Biochemist: The target is a bacterial UPF0033 domain-containing protein: MGLAGCKIDSVVDITGKICPYTVMEVRDALKGIETGQVLEVITDYKPAATESIPNFCQKKKYPVEVIENSDATFRLLIKKEE

The starting antibody Fv, numbered sequentially along each chain, is: VH: EVQLVESGGGLVQPGGSLRLSCAASGFTLSDYFISWVRQAPGKGLEWVASIYSSRGNIDYADSVKGRFTISADTSKNTAYLQMNSLRAEDTAVYYCARGDEANGALQLWGQGTLVTVSS VL: DIQMTQSPSSLSASVGDRVTITCRASQDIDDFLAWYQQKPGKAPKLLIYSADDLESGVPSRFSGSGSGTDFTLTISSLQPEDFATYYCQQLYNPPRTFGQGTKVEIK

Computed backbone of the complex, before any changes:
Amino acid sequence: MGLAGCKIDSVVDITGKICPYTVMEVRDALKGIETGQVLEVITDYKPAATESIPNFCQKKKYPVEVIENSDATFRLLIKKEE
Amino acid sequence: EVQLVESGGGLVQPGGSLRLSCAASGFTLSDYFISWVRQAPGKGLEWVASIYSSRGNIDYADSVKGRFTISADTSKNTAYLQMNSLRAEDTAVYYCARGDEANGALQLWGQGTLVTVSS
Amino acid sequence: DIQMTQSPSSLSASVGDRVTITCRASQDIDDFLAWYQQKPGKAPKLLIYSADDLESGVPSRFSGSGSGTDFTLTISSLQPEDFATYYCQQLYNPPRTFGQGTKVEIK
């Protein structure tokens, strides 16, 4: 089961942001949700969507799903874990 | 060959101005973070400024804000550091460096250009 | 501003020794940390990015570890060419500050 089928508890739009502000914004948004909740991240910066944010999630052991839209924007769904 | 070449360093009196250039070859400068990092004689590295010109992002160290301006000319594939109101403590070798677009780490460095601010 | 504190400021070691240099951030920077080597009269050279990823062409005796605030650069078996000053840099939030450096001398 992918995260795309889960309830989205919070959304952060970081369109226009580049590294390091992308991971910083994601981290701050995750502080605002509870364990088990899902954050949706919206970005137009491919290095963040495909490298920086997934690497951050992997190191935190947070499940992440990256969805590339047809307009070259990205949705990332991140489940906060302990 | 991928490289960065700094130029424009020299001797200048306090209160004076200099413009440093960072010419990129072998890659498109606007696709990367470009940073200026300086090193005073016998001292450590100090980050000065960065630009990501394709998105217009610019940041400065507090020690140079209001005095230094970083810019880029994509048609010349060159970044610049305009240094005004120079002080003795600005004396350093100035490096330009290319940062990775995902993590910002400075993977390519020029050889540096010396700026001496002295009476 | 995020302060980066390196330890030790200098050290001397013999060829073959395991050398450990630490870098402490004044706040959590996740893995946004790089390590550089600088030899006298030369520009710095990137060794490690993202705290623990080895830059291409860097010998495997170099490794990085840590996340958050405490980071370590390790040279598993010191070589004569490793005489240099080593710097960490945080890349999490501008100003993108460097540590003060660690000078490694070979005995």
């Amino acid at each position: 089961m992918g995260l795309a089928g889960c309830k989205i508890d919070s959304v952060v739009d970081i369109t226009g942001k580049i590294c390091p502000y992308t991971v910083m914004e994601v981290r701050d948004a995750l502080k605002g949700i509870e364990t088990g909740q899902v954050l949706e991240v919206i970005t137009d910066y491919k290095p963040a969507a495909t490298e920086s944010i997934p690497n951050f999630c992997q190191k935190k052991k947070y499940p992440v799903e990256v969805i590339e839209n047809s307009d070259a924007t990205f949705r990332l769904l991140i489940k906060k874990e302990e | 060959e991928v490289q960065l070449v700094e130029s424009g360093g020299g001797l200048v009196q306090p209160g004076g101005s200099l413009r440093l250039s960072c010419a990129a070859s072998g890659f498109t400068l606007s696709d990367y973070f470009i940073s200026w990092v300086r090193q005073a004689p016998g001292k450590g590295l100090e980050w000065v400024a960065s630009i990501y010109s394709s998105r217009g992002n610019i940041d400065y160290a507090d020690s140079v804000k209001g005095r230094f301006t970083i810019s880029a000319d994509t048609s010349k594939n060159t970044a610049y550091l305009q240094m005004n109101s120079l002080r003795a403590e600005d004396t350093a070798v100035y490096y330009c460096a290319r940062g990775d677009e995902a993590n910002g780490a400075l993977q390519l460095w020029g050889q540096g250009t010396l700026v001496t601010v002295s009476s | 501003d995020i302060q980066m504190t390196q330890s030790p400021s200098s050290l001397s070691a013999s060829v073959g020794d395991r050398v450990t240099i630490t870098c402490r951030a004044s706040q959590d920077i996740d893995d946004f940390l790089a390590w550089y080597q600088q030899k006298p009269g030369k520009a710095p050279k990137l060794l490690i990015y993202s705290a623990d990823d080895l830059e291409s062409g860097v010998p495997s005796r170099f490794s990085g570890s840590g996340s958050g605030t405490d980071f370590t650069l390790t040279i598993s078996s010191l070589q004569p060419e490793d005489f240099a000053t080593y710097y960490c840099q945080q890349l999490y939030n501008p100003p993108r500050t460097f540590g003060q450096g660690t000078k490694v001398e070979i005995k």

Structural biologist: Every structure and binding outcome here is a prediction from a modelled interface, not a measurement.

Biochemist: What does VL Pro94→Tyr do?

Structural biologist: Predicted binding is improved, and this variant becomes the current lead. Proline at this CDR-L3 position rests against target Tyr21, while tyrosine reaches target Pro20 as well. The larger ring probably covers more of that nonpolar helix surface.

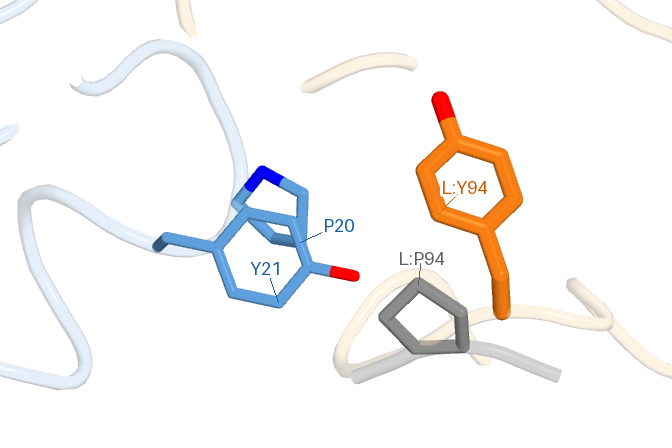
VL Pro94→Tyr beside target Pro20 and Tyr21, with the old side chain gray, the new one orange and the target residues blue. Only one of the repeated predictions is pictured each time, with dashes for its possible hydrogen bonds; the description keeps to bonds found in a majority of the models.

Biochemist: And VH Tyr52→Met?

Structural biologist: Predicted binding is essentially unchanged, so tyrosine stays. Either residue in CDR-H2 lies against target Ile18 and Tyr45, suggesting that a flexible hydrophobic chain can stand in for the ring. Elsewhere, VL Asp31 gains packing against target Lys59.

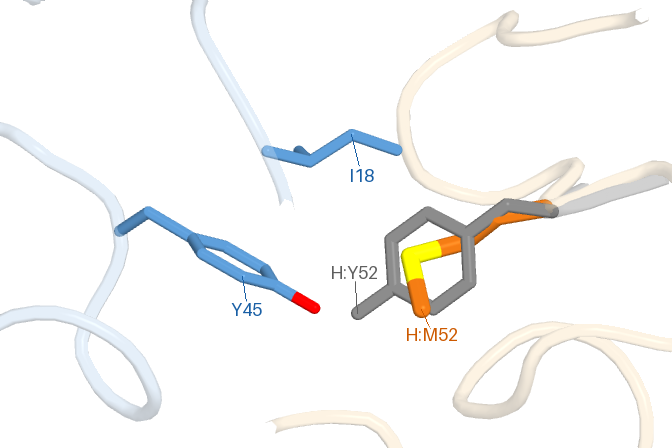
VH Tyr52→Met with target Ile18 and Tyr45.

Biochemist: How about VH Ala102→Thr + VL Phe32→Met?

Structural biologist: The modelled interaction gets weaker, and neither is kept. In CDR-H3, threonine retains alanine's contact with target Glu51, adding packing against target Pro47 and a backbone hydrogen bond to target Ser52. VH Asp100 also loses its close approach to the like-charged Glu51. In CDR-L1, methionine meets target Pro20 where phenylalanine met target Val23. Added contacts evidently guarantee nothing, though neither mutation can be blamed separately.

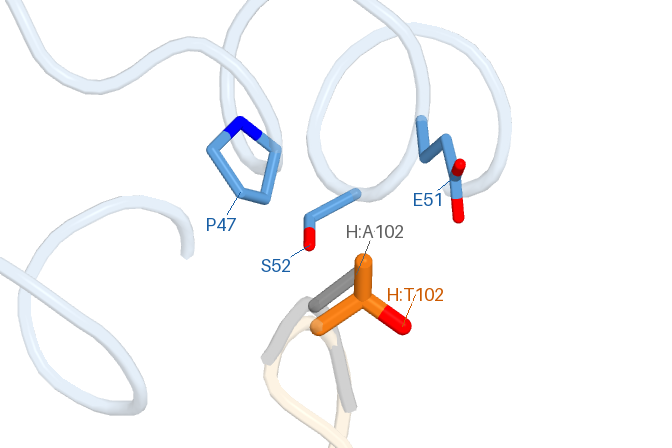
VH Ala102→Thr with target Pro47, Glu51 and Ser52.

Biochemist: What happens with VH Glu101→Asn?

Structural biologist: It is expected to be a stronger binder and takes over as the current lead. Both residues make a backbone hydrogen bond to target Tyr45 and sit against target Pro47, so the contacts don't explain the gain. Removing a negative charge from CDR-H3 may help near target Asp44 and Glu51.

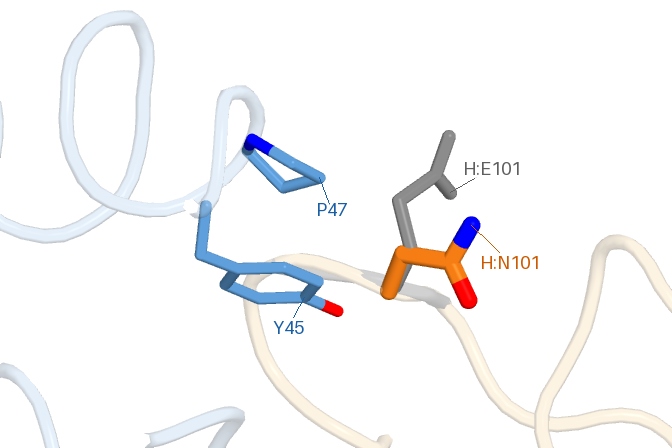
VH Glu101→Asn with target Tyr45 and Pro47.

Biochemist: And VH Gly104→Ile + VL Asp31→Glu?

Structural biologist: Predicted binding is sharply reduced, so both are dropped. In the current lead, the CDR-H3 glycine just grazes target Cys19, and the CDR-L1 aspartate packs and forms a salt bridge with target Lys59. Both mutations add bulk, but the variant cannot be placed reliably on the target, leaving its contacts unknown.

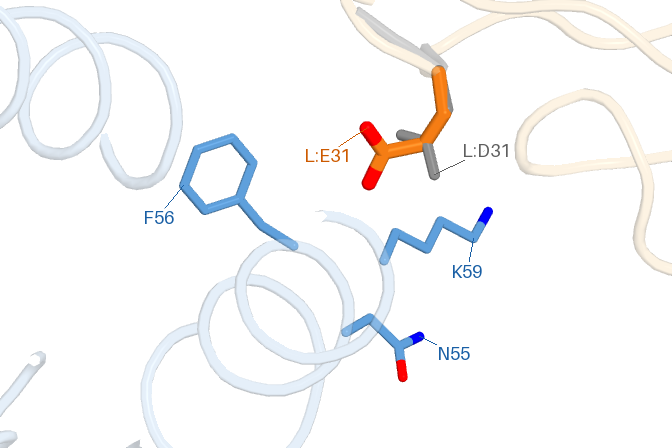
VL Asp31→Glu laid onto the current lead's pose, with target Asn55, Phe56 and Lys59.

Biochemist: What about VH Phe33→Asn?

Structural biologist: That is predicted to impair binding, and phenylalanine stays. Its ring in CDR-H1 covers target Ile18 and Cys19, whereas asparagine finds no lasting contact. VH Arg55 also loses its hydrogen bond to the backbone of target Asp44. A small polar side chain seems a poor match for this hydrophobic patch.

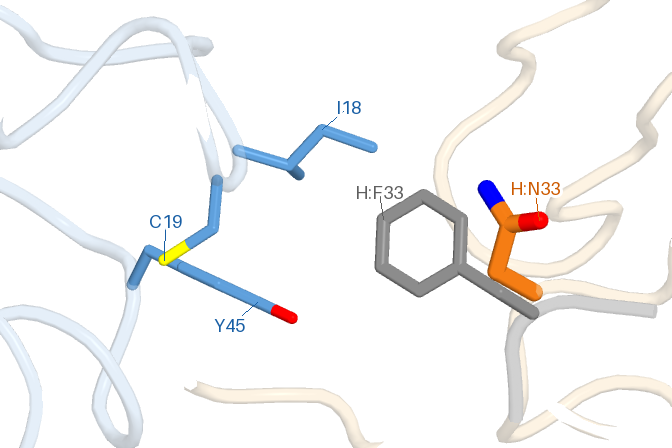
VH Phe33→Asn with target Ile18, Cys19 and Tyr45.

Biochemist: What does VH Gly104→Ile do alone?

Structural biologist: The modelled interaction gets much weaker, so glycine remains. Again no dependable binding arrangement emerges, and this mutation is enough to account for the earlier pair's result. With glycine already brushing target Cys19, there may be no room for a branched side chain, or the loop may need glycine's backbone freedom.

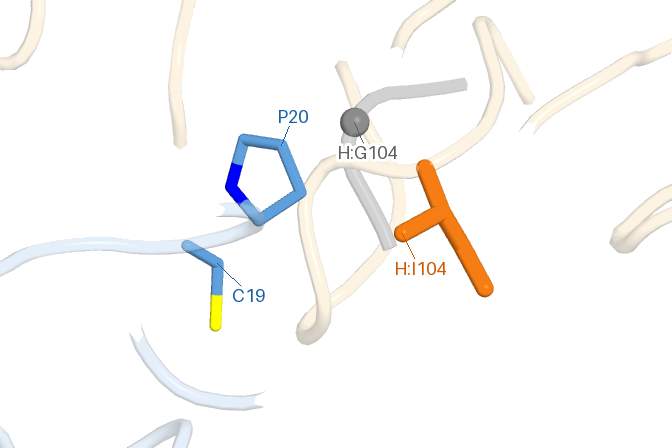
VH Gly104→Ile with target Cys19 and Pro20.

Biochemist: How does VL Asn93→Asp fare?

Structural biologist: It is about level by the score, and the current lead stands. Aspartate preserves the hydrogen bond from CDR-L3 to target Tyr21 but gives up asparagine's packing against target Met24. Their similar shapes and shared ability to accept a hydrogen bond may explain the tolerance.

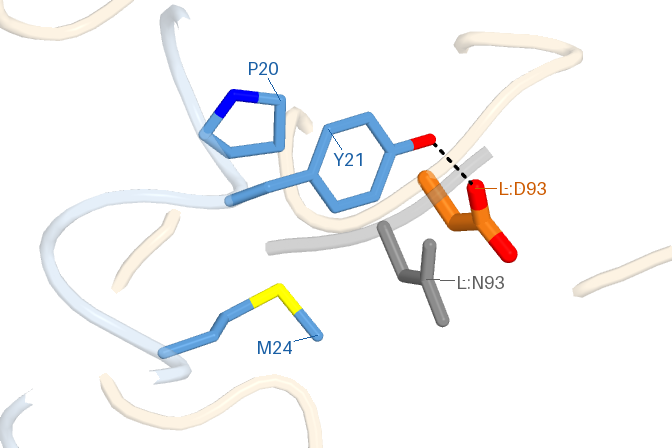
VL Asn93→Asp with target Pro20, Tyr21 and Met24.

Biochemist: And VL Glu55→Gln + VL Asn93→Asp?

Structural biologist: Predicted binding is again about unchanged, and neither is adopted. VL position 55, in CDR-L2, has no persistent target contact with or without its charge. Aspartate behaves as before, holding target Tyr21 and releasing Met24. Packing of VL Asp28 against target Arg27 and of VL Asp30 against target Phe56 also disappears, at no evident cost.

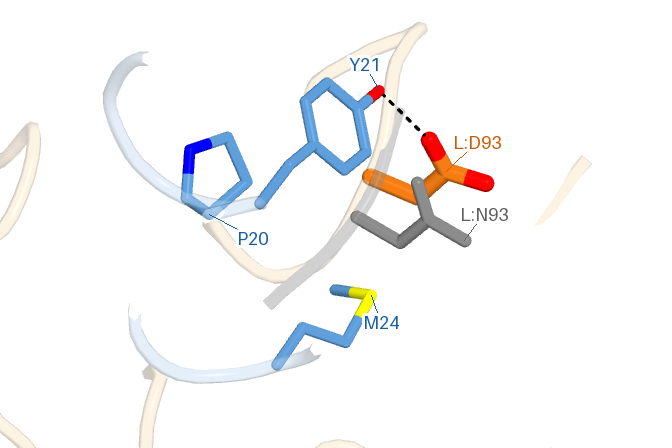
VL Asn93→Asp beside target Pro20, Tyr21 and Met24.

Biochemist: What comes of VH Gly99→Ala?

Structural biologist: This variant is expected to be a weaker binder and is set aside. Neither residue steadily touches the target, and the loss of VL Asp28 packing against target Arg27 explains little, since the previous variant tolerated it. Perhaps the added methyl group disturbs the shape of CDR-H3.

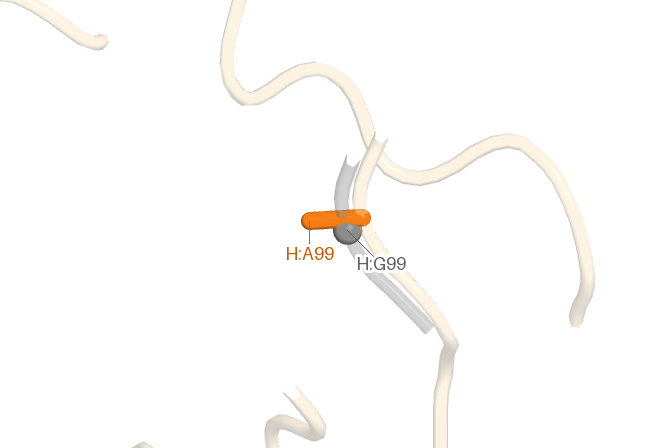
VH Gly99→Ala, with no target residue close enough to be drawn.

Biochemist: And VH Tyr52→Phe?

Structural biologist: The modelled interaction holds steady, and the current lead keeps tyrosine. Phenylalanine meets the same target residues, Ile18 and Tyr45, so the hydroxyl looks dispensable, as methionine also suggested. VL Asp28 and Asp30 again lose their packing against target Arg27 and Phe56, respectively.

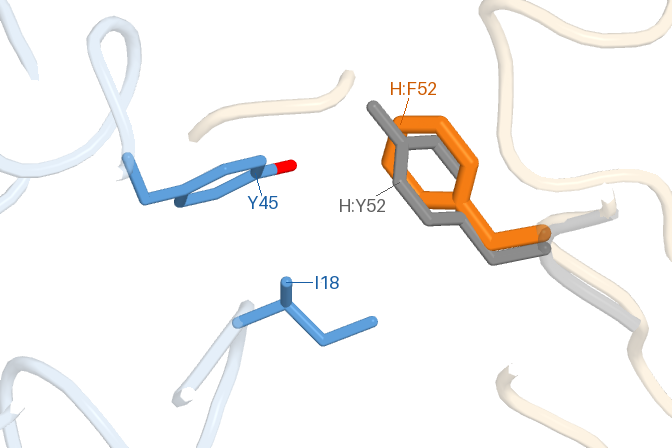
VH Tyr52→Phe with target Ile18 and Tyr45.

Biochemist: What about VH Asn101→Pro + VL Ser50→Thr?

Structural biologist: The pair is predicted to improve binding, and both enter the current lead. Proline keeps the backbone hydrogen bond to target Tyr45 and the contact with target Pro47. In CDR-L2, serine's backbone hydrogen bond to target Lys59 gives way to a glancing touch from threonine. VH Ala102 loses its backbone hydrogen bond to target Ser52, and VL Asp28 its packing and salt bridge with target Arg27. These losses don't explain a gain. Proline might stiffen CDR-H3 in a useful shape, but this pair alone cannot assign credit.

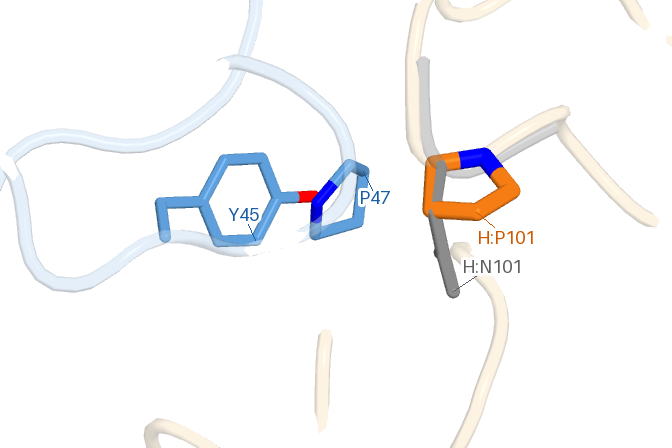
VH Asn101→Pro with target Tyr45 and Pro47.

Biochemist: How does VH Pro101→Asn + VL Asp31→Glu compare?

Structural biologist: It is inferior by the score and is not kept. Asparagine makes proline's contacts with target Tyr45 and Pro47. Glutamate leans on target Lys59 without aspartate's salt bridge, so equal charge need not mean equal geometry. VL Tyr92, Asn93 and Tyr94 gain packing against target Arg27, Met24 and Pro20, respectively, while VL Phe32 leaves that proline. Either mutation could be responsible.

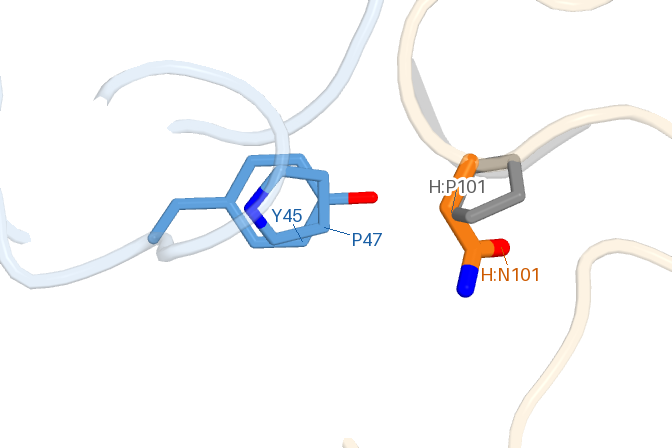
VH Pro101→Asn with target Tyr45 and Pro47.

Biochemist: And VH Pro101→Asn + VL Tyr94→Pro?

Structural biologist: Predicted binding is greatly reduced, and the current lead stays. Contacts at VH position 101 are preserved, and VL Pro94 settles against target Tyr21, which the tyrosine only skims in the current lead. However, VL Asn93 loses its hydrogen bond to target Tyr21 and VH Ala102 its contact with target Pro47, although VH Arg55 gains packing against target Tyr45. VL Tyr94 may matter partly by positioning its loop.

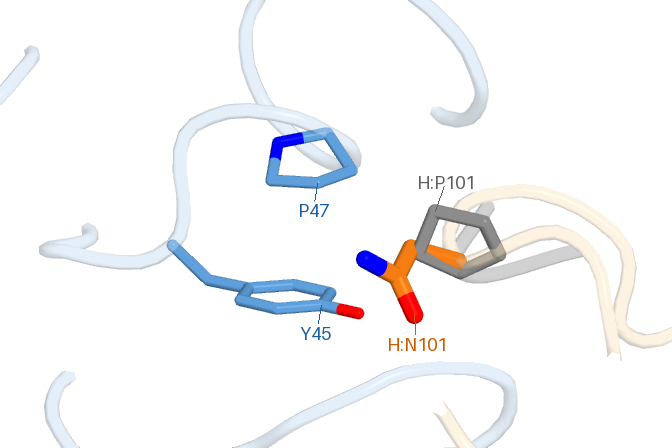
VH Pro101→Asn beside target Tyr45 and Pro47.

Biochemist: What does VH Asn57→Val + VH Pro101→Asn give?

Structural biologist: The modelled interaction gets weaker, so neither is carried forward. Valine in CDR-H2 touches target Ile18 just as asparagine does, and VH position 101 still meets target Tyr45 and Pro47. The contacts offer no explanation, and valine's own effect is unresolved.

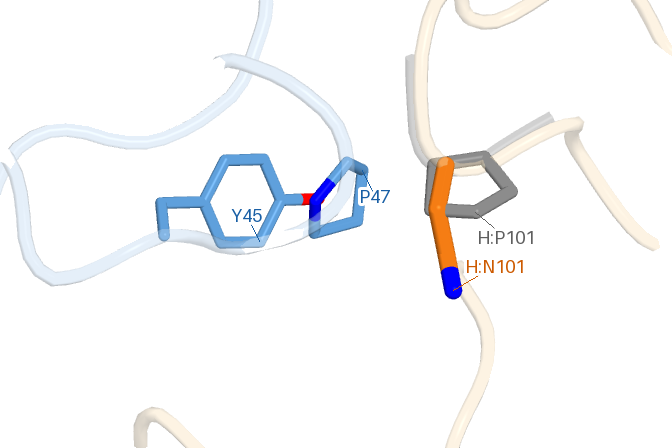
VH Pro101→Asn near target Tyr45 and Pro47.

Biochemist: And VH Pro101→Asn by itself?

Structural biologist: Predicted binding is reduced, so proline stays. The backbone hydrogen bond to target Tyr45 and packing against target Pro47 persist, which fits proline helping through loop rigidity. This reversal could also account for the declines when it is paired with VL Asp31→Glu or VH Asn57→Val. The larger drop with VL Tyr94→Pro supports a separate contribution from that tyrosine.

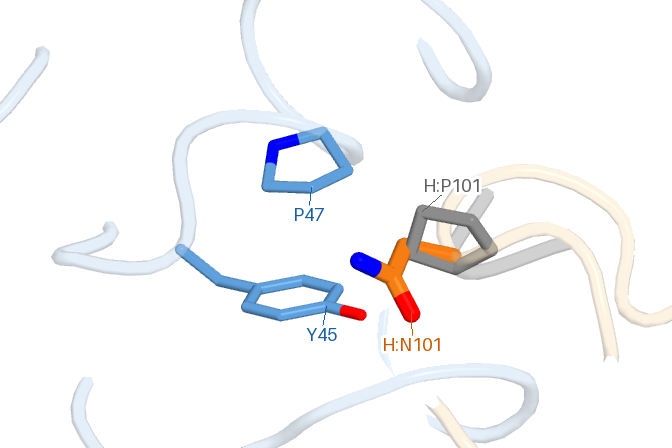
VH Pro101→Asn alongside target Tyr45 and Pro47.

Biochemist: Which design comes out best overall?

Structural biologist: The one carrying VH Glu101→Pro + VL Ser50→Thr + VL Pro94→Tyr. It has a confidently modelled interface and is expected to be a much stronger binder than the start, although the threonine's own contribution is unknown.

Its sequence is: VH: EVQLVESGGGLVQPGGSLRLSCAASGFTLSDYFISWVRQAPGKGLEWVASIYSSRGNIDYADSVKGRFTISADTSKNTAYLQMNSLRAEDTAVYYCARGDPANGALQLWGQGTLVTVSS VL: DIQMTQSPSSLSASVGDRVTITCRASQDIDDFLAWYQQKPGKAPKLLIYTADDLESGVPSRFSGSGSGTDFTLTISSLQPEDFATYYCQQLYNYPRTFGQGTKVEIK

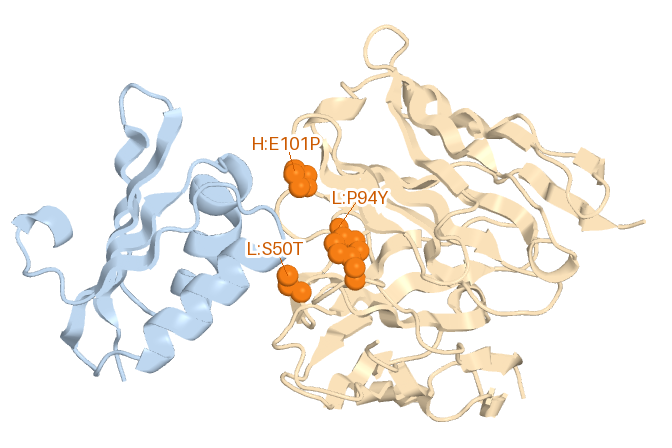
The whole final complex, with the target pale blue, the binder pale orange and the side chains that differ from the start as orange spheres.

Biochemist: So what does this target want from a binder?

Structural biologist: The predictions favor nonpolar cover for target Ile18, Cys19 and Tyr45, supplied by VH Phe33 and by tyrosine, phenylalanine or methionine at VH position 52. Beside target Tyr45 and Pro47, they prefer proline to asparagine, and asparagine to glutamate, at VH position 101. Along the target helix from Pro20 to Met24, they favor tyrosine over proline at VL position 94, with the rings of VL Phe32 and Tyr92 packing nearby and asparagine or aspartate at VL position 93 hydrogen bonding to target Tyr21.

The best model also pairs opposite charges: VH Arg55 with target Asp44, VL Asp30 with target Arg27, and VL Asp31, Asp52 and Asp53 with target Lys59, though no variant isolates their value. The predictions argue against a small polar residue at VH position 33, against enlarging VH Gly99, and especially against bulk at VH Gly104, even though those glycines make little or no contact with the target.